# A nanobody against a Rhodococcus DUF3263 protein: design review

The starting design was a nanobody that sat along a helix and a neighbouring loop of its target, a DUF3263 domain-containing protein from Rhodococcus.

Target: MMYSDDDAMLEFAKQWYPYGGGDDSDIFVEFGLPASAYFRRLAKLVEGSRGRRLSPEQIQGIRTVVRFRLARRQTAA

Starting binder: QVQLVETGGGLVQPGGSLKLSCAASGSVSSIVAMGWYRQAPGKQRELVATMLRSGFTMSEDSVKGRFTISRDNAKNTVYLQMNSLKPEDTAVYYCNADTPLGGKPEYWGQGTQVTVSS

Predicted starting complex, target first:
């Protein structure tokens, strides 16, 4: 299948990593997930076999955003 | 392959201001994000603010409105303007750069002490 949930999450990340990774509301609308759950799954996806299809710049840009979105205090708002 | 040099730390009274600088050298065209972390005594290093290559900025909630990250691309330098400083901002501030190169995706400066004390 061209788009699995994992593929869709990675495509969303490719679009939005230059701009902080996507708003919480957009992530919920797109995936039905809180942002923390999305970024935890994205962290695994970027390090796995699907991440090998990304350029080195895309990989590191996504890692940077994931680190920021997961490491700081999570805000419900 | 990237070297980072921080300057601008010091002792300041509550309510005061400081401006930190971080100059990058070496393979700077590979940097995808530059920013600042801090570590207070007895605490883990925490992210303060970062700027992505696009110019998009992200900052910790406790510093929003008080700290501003900016850059000078011609000098490969990122700045942290810190206003309305509080004692809880006391920490060693580290410049950080993320790159896609080599087996070392993160580069760190030596740190600069910021002390806010009445």

All structures and binding outcomes here are predictions, with no experimental measurements behind them. Numbering is sequential along each chain, not by an antibody scheme.

In the binder's CDR2, Leu52, Ser54 and Phe56 met the target loop from Pro18 to Gly20. Binder Leu47, Thr50 and Met58 gathered around target Phe68, while CDR3 lay along the helix between target Pro56 and Arg67. Salt bridges reached target Glu57, Arg67 and Arg72. Each mutant was made by editing the best binder so far, the incumbent.

## Mutant 1

The edits were leucine 52 to methionine, phenylalanine 56 to tyrosine, aspartate 98 to histidine and threonine 99 to glutamate. The first two residues had rested on the target loop, the others by target Gln60. After these edits, the binder showed a large loss in predicted affinity. No reliable pose emerged to explain it.

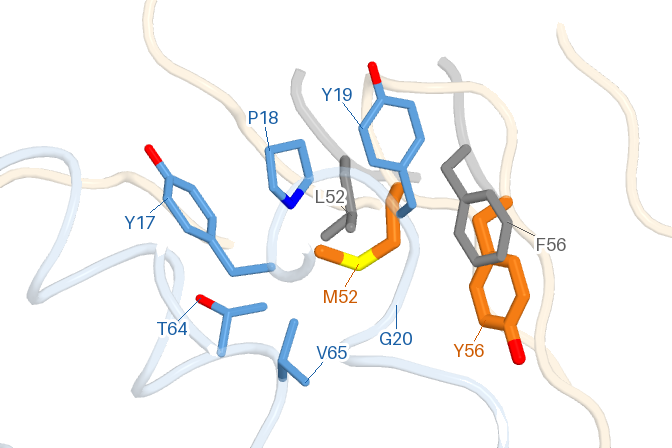
Leucine 52 to methionine and phenylalanine 56 to tyrosine, old side chains gray and new ones orange, with target Pro18 and Tyr19 in blue. Only one of the repeated predictions is pictured each time, with dashes for its possible hydrogen bonds; the text follows the consensus of the predictions, so the two can differ.

## Mutant 2

This mutant changed serine 59 to alanine, aspartate 98 to glutamate and proline 105 to valine. Asp98 had bonded to target Thr64 and Arg67; the other two had only grazed the target. With these edits, the modelled complex seemed more loosely bound. Its geometry was uncertain, leaving the cause open.

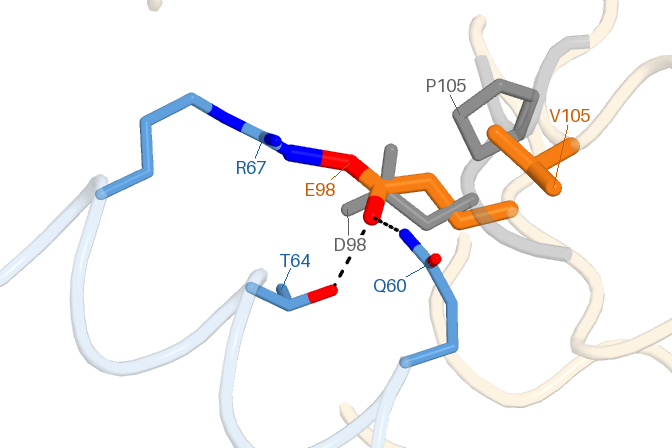
Aspartate 98 to glutamate and proline 105 to valine, beside target Gln60, Thr64 and Arg67.

## Mutant 3

Leucine 52 to phenylalanine and phenylalanine 56 to lysine altered contacts with the target loop, alongside threonine 99 to arginine near target Gln60. In prediction, the set seemed to hurt binding badly. No dependable pose was found, though disturbed nonpolar packing on the loop was a plausible cause.

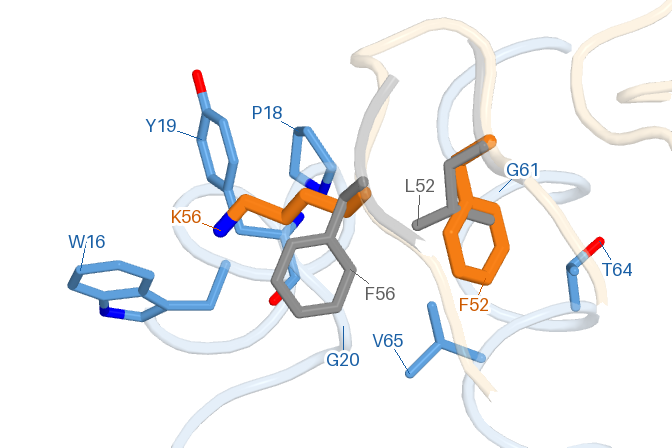
Leucine 52 to phenylalanine and phenylalanine 56 to lysine, overlaid on the incumbent's pose near target Pro18 and Tyr19.

## Mutant 4

Leucine 52 to isoleucine, at target Pro18, came with aspartate 98 to threonine and threonine 99 to lysine, both by target Gln60. Afterwards, predicted affinity fell far below the incumbent's. The binder could not be placed reliably. Side-chain shape may have mattered at 52, but that edit was not isolated.

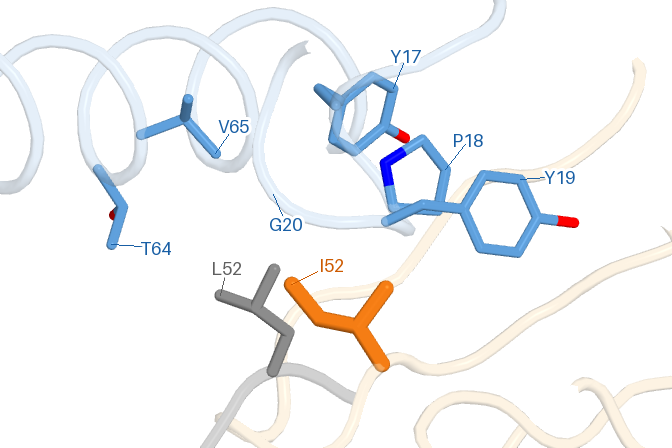
Leucine 52 to isoleucine, near target Pro18, Thr64 and Val65.

## Mutant 5

Glycine 102 to aspartate and glycine 103 to phenylalanine replaced CDR3 residues that lacked lasting target contact. With them, the modelled complex seemed about as tightly bound, and the starting design remained the incumbent. Neither new side chain engaged the target, which probably explained the parity, although binder Pro105 gained a backbone hydrogen bond to target Gln60.

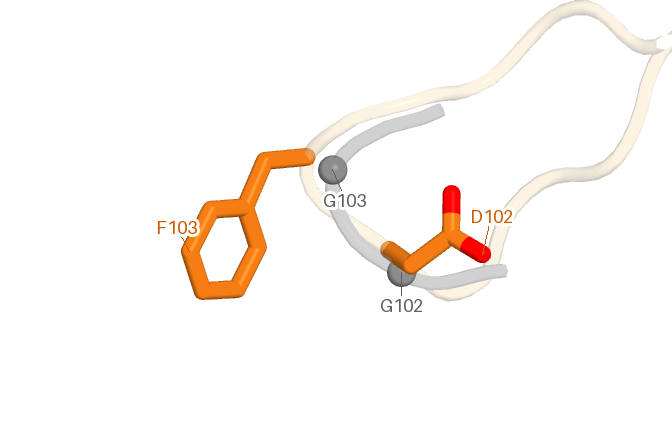
Glycine 102 to aspartate and glycine 103 to phenylalanine, with no target residue near enough to draw.

## Mutant 6

The edits were aspartate 98 to leucine, glycine 103 to phenylalanine and proline 105 to serine. Asp98 had lain against target Gln60, hydrogen-bonded to Thr64 and paired with Arg67; binder Pro105 had brushed that same glutamine. The combination seemed to help predicted binding, and it became the incumbent.

Leu98 gave up the polar bonds and Phe103 found no steady partner, but Ser105 hydrogen-bonded to target Gln60 through both backbone and side chain. Binder Val32, Leu52 and Met58 gained packing against target Glu57, Thr64 and Val65, respectively. A closer fit along the helix may have outweighed the lost salt bridge.

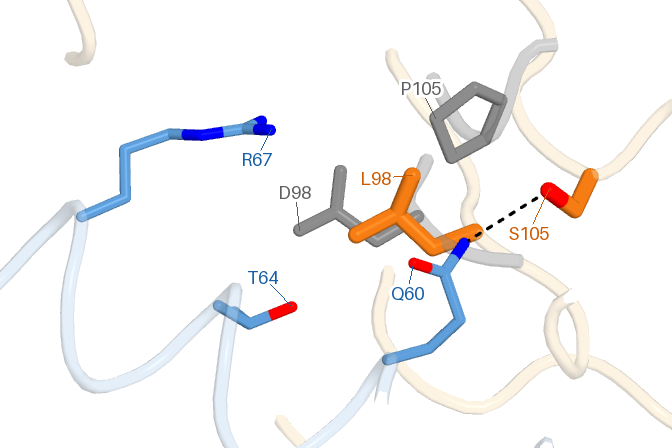
Aspartate 98 to leucine and proline 105 to serine, beside target Gln60, Thr64 and Arg67.

## Mutant 7

Phenylalanine 56 to valine changed a contact with target Tyr19 and Gly20, while leucine 98 to methionine and serine 105 to leucine changed neighbours of target Gln60. After these edits, computed affinity dropped steeply. No pose was trustworthy, but leucine could not have kept serine's side-chain hydrogen bond, which may have contributed.

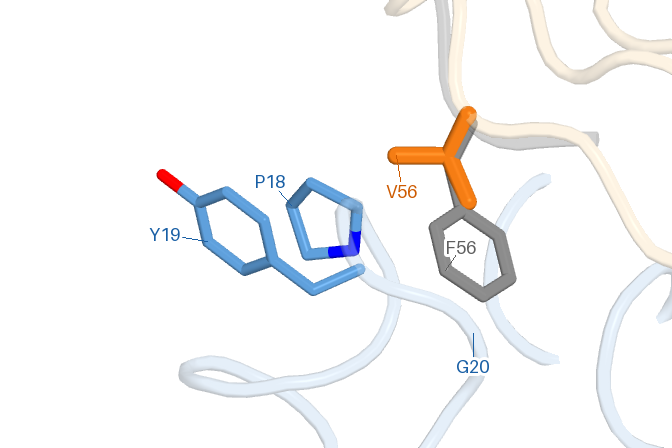
Phenylalanine 56 to valine, beside target Pro18, Tyr19 and Gly20.

## Mutant 8

At the target loop, the edits were leucine 52 to proline and phenylalanine 56 to tyrosine; at the helix, leucine 98 to glycine and glutamate 106 to glutamine. Glu106 had paired with target Arg67. With all four, the modelled complex seemed far more loosely bound and had no settled pose. Proline may have distorted CDR2, and glutamine lacked the charge for a salt bridge.

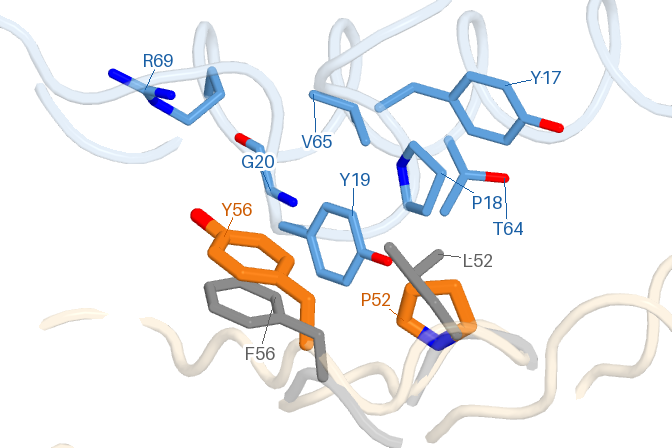
Leucine 52 to proline and phenylalanine 56 to tyrosine, overlaid on the incumbent's pose near target Pro18, Tyr19 and Thr64.

## Mutant 9

This mutant combined alanine 33 to serine, serine 54 to asparagine, proline 100 to alanine and lysine 104 to threonine. Ala33 had grazed target Thr64, Ser54 had bonded to the backbone of target Pro18, Pro100 had covered target Pro56 and Glu57, and Lys104 had lacked a steady partner. The set seemed to help predicted binding greatly, and all four edits were kept.

Ser33 hydrogen-bonded to target Thr64. Thr104 nestled against target Pro56, Ile59 and Gln60 and hydrogen-bonded to Arg63. Binder Asn54 and Ala100 preserved their predecessors' main contacts, and Leu98 settled onto target Gln60 and Arg67. Binder Leu101 lost hold of target Pro56, while binder Lys64 no longer sat near the like-charged target Arg72. The two new hydroxyl-bearing residues were plausible contributors, though neither was tested alone.

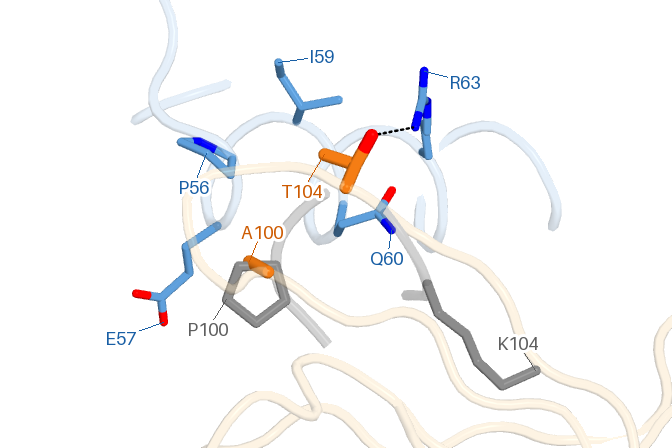
Proline 100 to alanine and lysine 104 to threonine, beside target Pro56, Ile59, Gln60 and Arg63.

## Mutant 10

The edits were arginine 53 to serine and phenylalanine 56 to leucine. Arg53 had formed a salt bridge with target Glu57, and Phe56 had covered target Tyr19 and Gly20. After both, the binder showed a gain in predicted affinity and became the incumbent.

Ser53 made no lasting contact, Leu56 retained only target Tyr19, and binder Leu47 lost packing against target Arg67. These thinner contacts did not explain the gain.

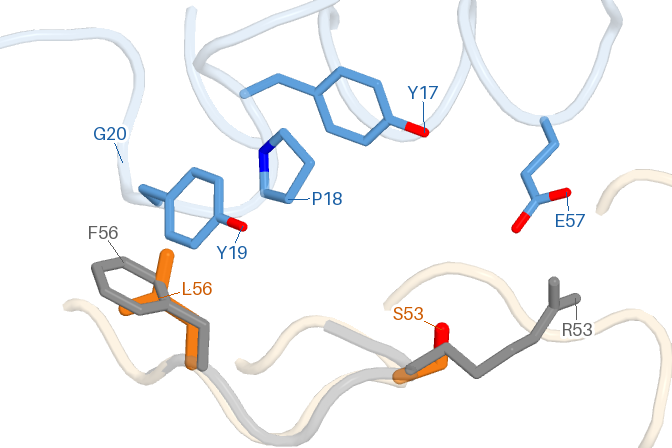
Arginine 53 to serine and phenylalanine 56 to leucine, with target Tyr19, Gly20 and Glu57.

## Mutant 11

Threonine 50 to alanine and leucine 52 to tryptophan replaced residues resting on target Thr64. Serine 59 to valine and phenylalanine 103 to leucine changed glancing contacts with target Phe68 and Pro56. With these edits, the modelled complex seemed much looser. Its pose was unresolved, but tryptophan may have been too bulky to fit between loop and helix.

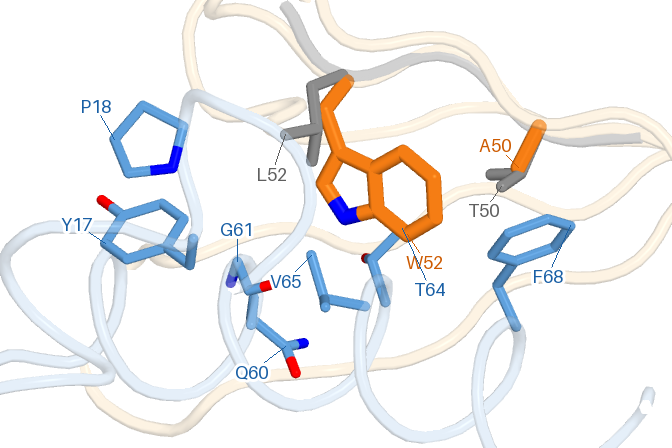
Leucine 52 to tryptophan and threonine 50 to alanine, overlaid on the incumbent's pose near target Pro18, Thr64 and Phe68.

## Mutant 12

Leucine 52 to tyrosine accompanied serine 105 to arginine. Leu52 had spanned target Pro18 and Thr64, and the backbone of binder Ser105 had bonded to target Gln60. The pair seemed to hurt predicted binding severely. Without a credible pose, crowding by either larger side chain remained a guess.

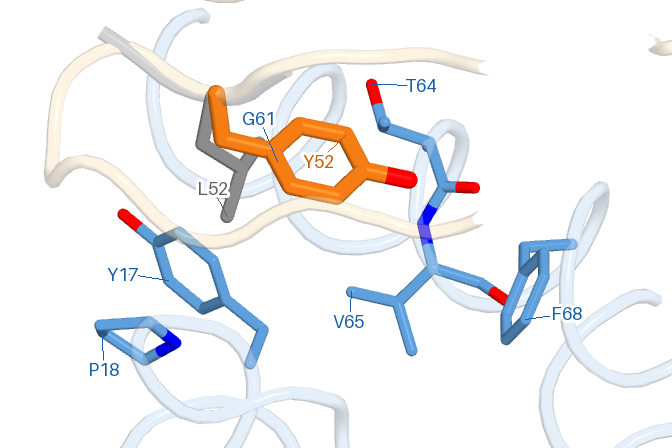
Leucine 52 to tyrosine, overlaid on the incumbent's pose near target Pro18, Thr64 and Val65.

## Mutant 13

The edits were glycine 102 to serine, threonine 104 to isoleucine and serine 105 to proline, in the stretch facing target Pro56 through Arg63. After them, the binder showed a large loss in predicted affinity.

Ile104 held none of threonine's contacts and Ala100 left target Glu57, whereas Pro105 kept the backbone bond to target Gloss60's side of the interface intact. The larger, hydroxyl-free residue at 104 was the likeliest cause.

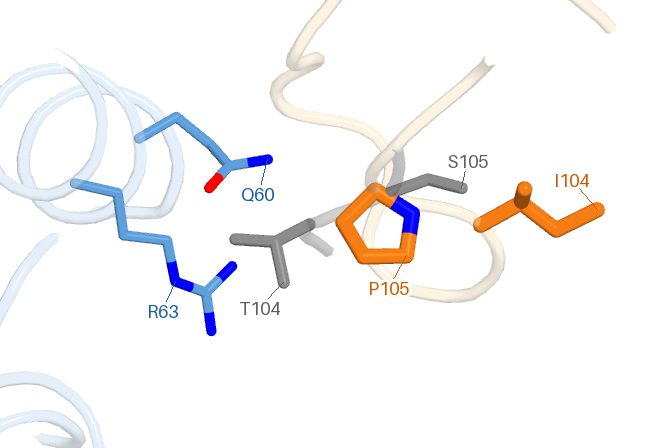
Threonine 104 to isoleucine and serine 105 to proline near target Gln60 and Arg63, with the incumbent overlaid on the new pose.

## Mutant 14

Asparagine 54 to glutamine and leucine 56 to valine changed contacts with the target loop. Methionine 58 to lysine altered packing against target Val65 and Phe68, and leucine 98 to asparagine that against target Gln60 and Arg67. With these edits, the modelled complex seemed far less tightly bound. No clear pose emerged; a charge against the nonpolar patch may have been costly.

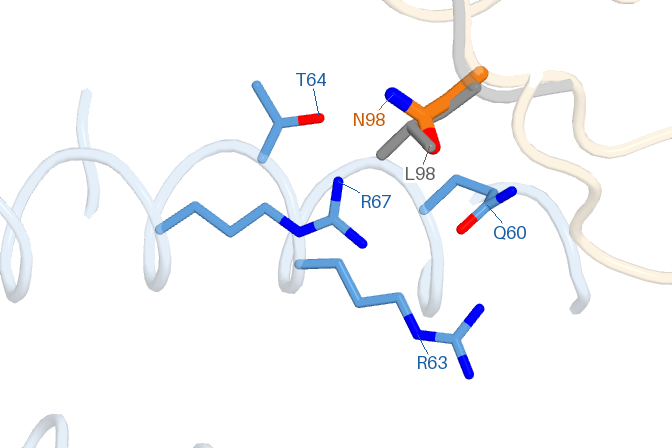
Leucine 98 to asparagine, overlaid on the incumbent's pose near target Gln60 and Arg67.

## Mutant 15

This mutant made serine 59 to proline, leucine 98 to proline, threonine 99 to valine and glutamate 106 to glutamine edits. Ser59 had skimmed target Phe68, and the others had held target Gln60 or Arg67. The set seemed to hurt computed binding sharply. Placement was unreliable, but backbone strain from the prolines and the missing charge were both candidates.

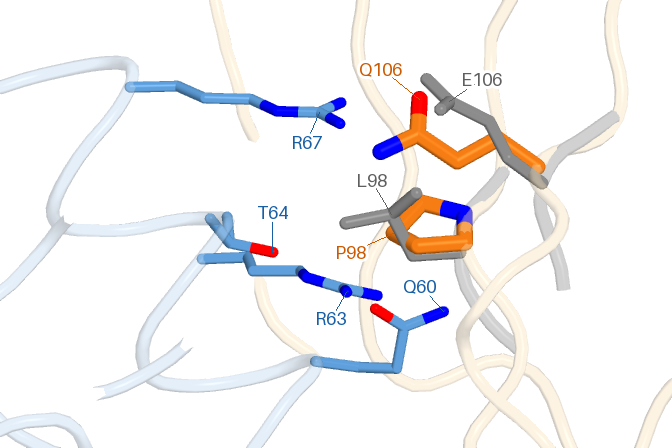
Leucine 98 to proline and glutamate 106 to glutamine, overlaid on the incumbent's pose near target Gln60 and Arg67.

## Mutant 16

Leucine 56 to tyrosine changed the contact with target Tyr19, and threonine 104 to glycine changed the partner of target Arg63. After both, predicted affinity fell below the incumbent's.

Tyr56 added a hydrogen bond to the backbone of target Tyr19 and reached Gly20, but binder Gly104 only brushed the helix. Losing threonine's contacts probably outweighed anything gained at the loop.

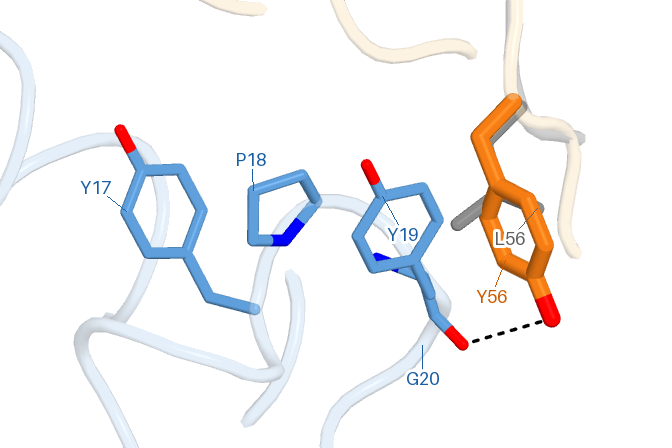
Leucine 56 to tyrosine, beside target Tyr19 and Gly20.

## Mutant 17

The edits were leucine 56 to histidine, glycine 102 to glutamate and serine 105 to asparagine, at residues that had met target Tyr19, Pro56 and Gln60, respectively. With them, the modelled complex seemed much more loosely bound.

His56 bonded to the backbone of target Tyr19, and Asn105 kept its backbone bond. However, the unedited binder Thr104 lost packing against target Pro56 and Ile59, and Ala100 left target Glu57, suggesting that CDR3 had shifted.

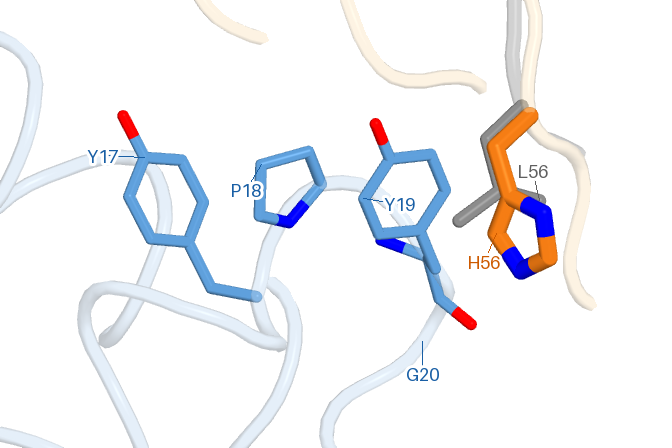
Leucine 56 to histidine, beside target Tyr19 and Gly20.

## The resulting design and what the target wants

The best design was mutant 10, which also carried the edits of mutants 6 and 9. Its predicted binding was far better than the starting design's.

Final binder: QVQLVETGGGLVQPGGSLKLSCAASGSVSSIVSMGWYRQAPGKQRELVATMLSNGLTMSEDSVKGRFTISRDNAKNTVYLQMNSLKPEDTAVYYCNALTALGFTSEYWGQGTQVTVSS

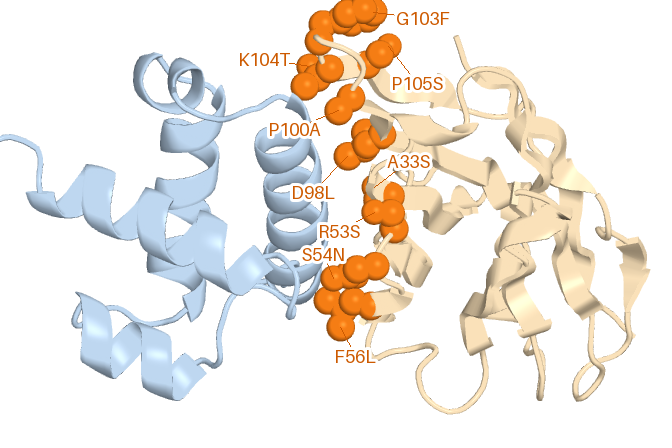
The whole final complex, with the target pale blue, the binder pale orange and side chains that differ from the start as orange spheres.

Along the target helix, the predictions favored small hydroxyl-bearing binder residues: Ser33 at target Thr64, Thr104 among target Pro56, Ile59 and Arg63, and Ser105 at target Gln60. They also favored nonpolar Leu98 against target Gln60 and Arg67, with binder Glu106 retaining the salt bridge. Binder Leu47 and Met58 supplied nonpolar cover for target Phe68.

At the target loop, the favored binder had Leu52 spanning target Pro18 and Thr64, a hydrogen-bond donor at 54 and leucine at 56. Salt bridges from binder positions 53 and 98 appeared dispensable, and extra hydrogen bonds from 56 did not rescue the mutants that made them.

The predictions argued against replacing binder Leu52, disturbing Thr104's seat, neutralizing Glu106, or putting lysine or proline into the nonpolar contacts at 52, 56, 58 and 98. Because every mutant combined edits, each of these preferences remains an inference.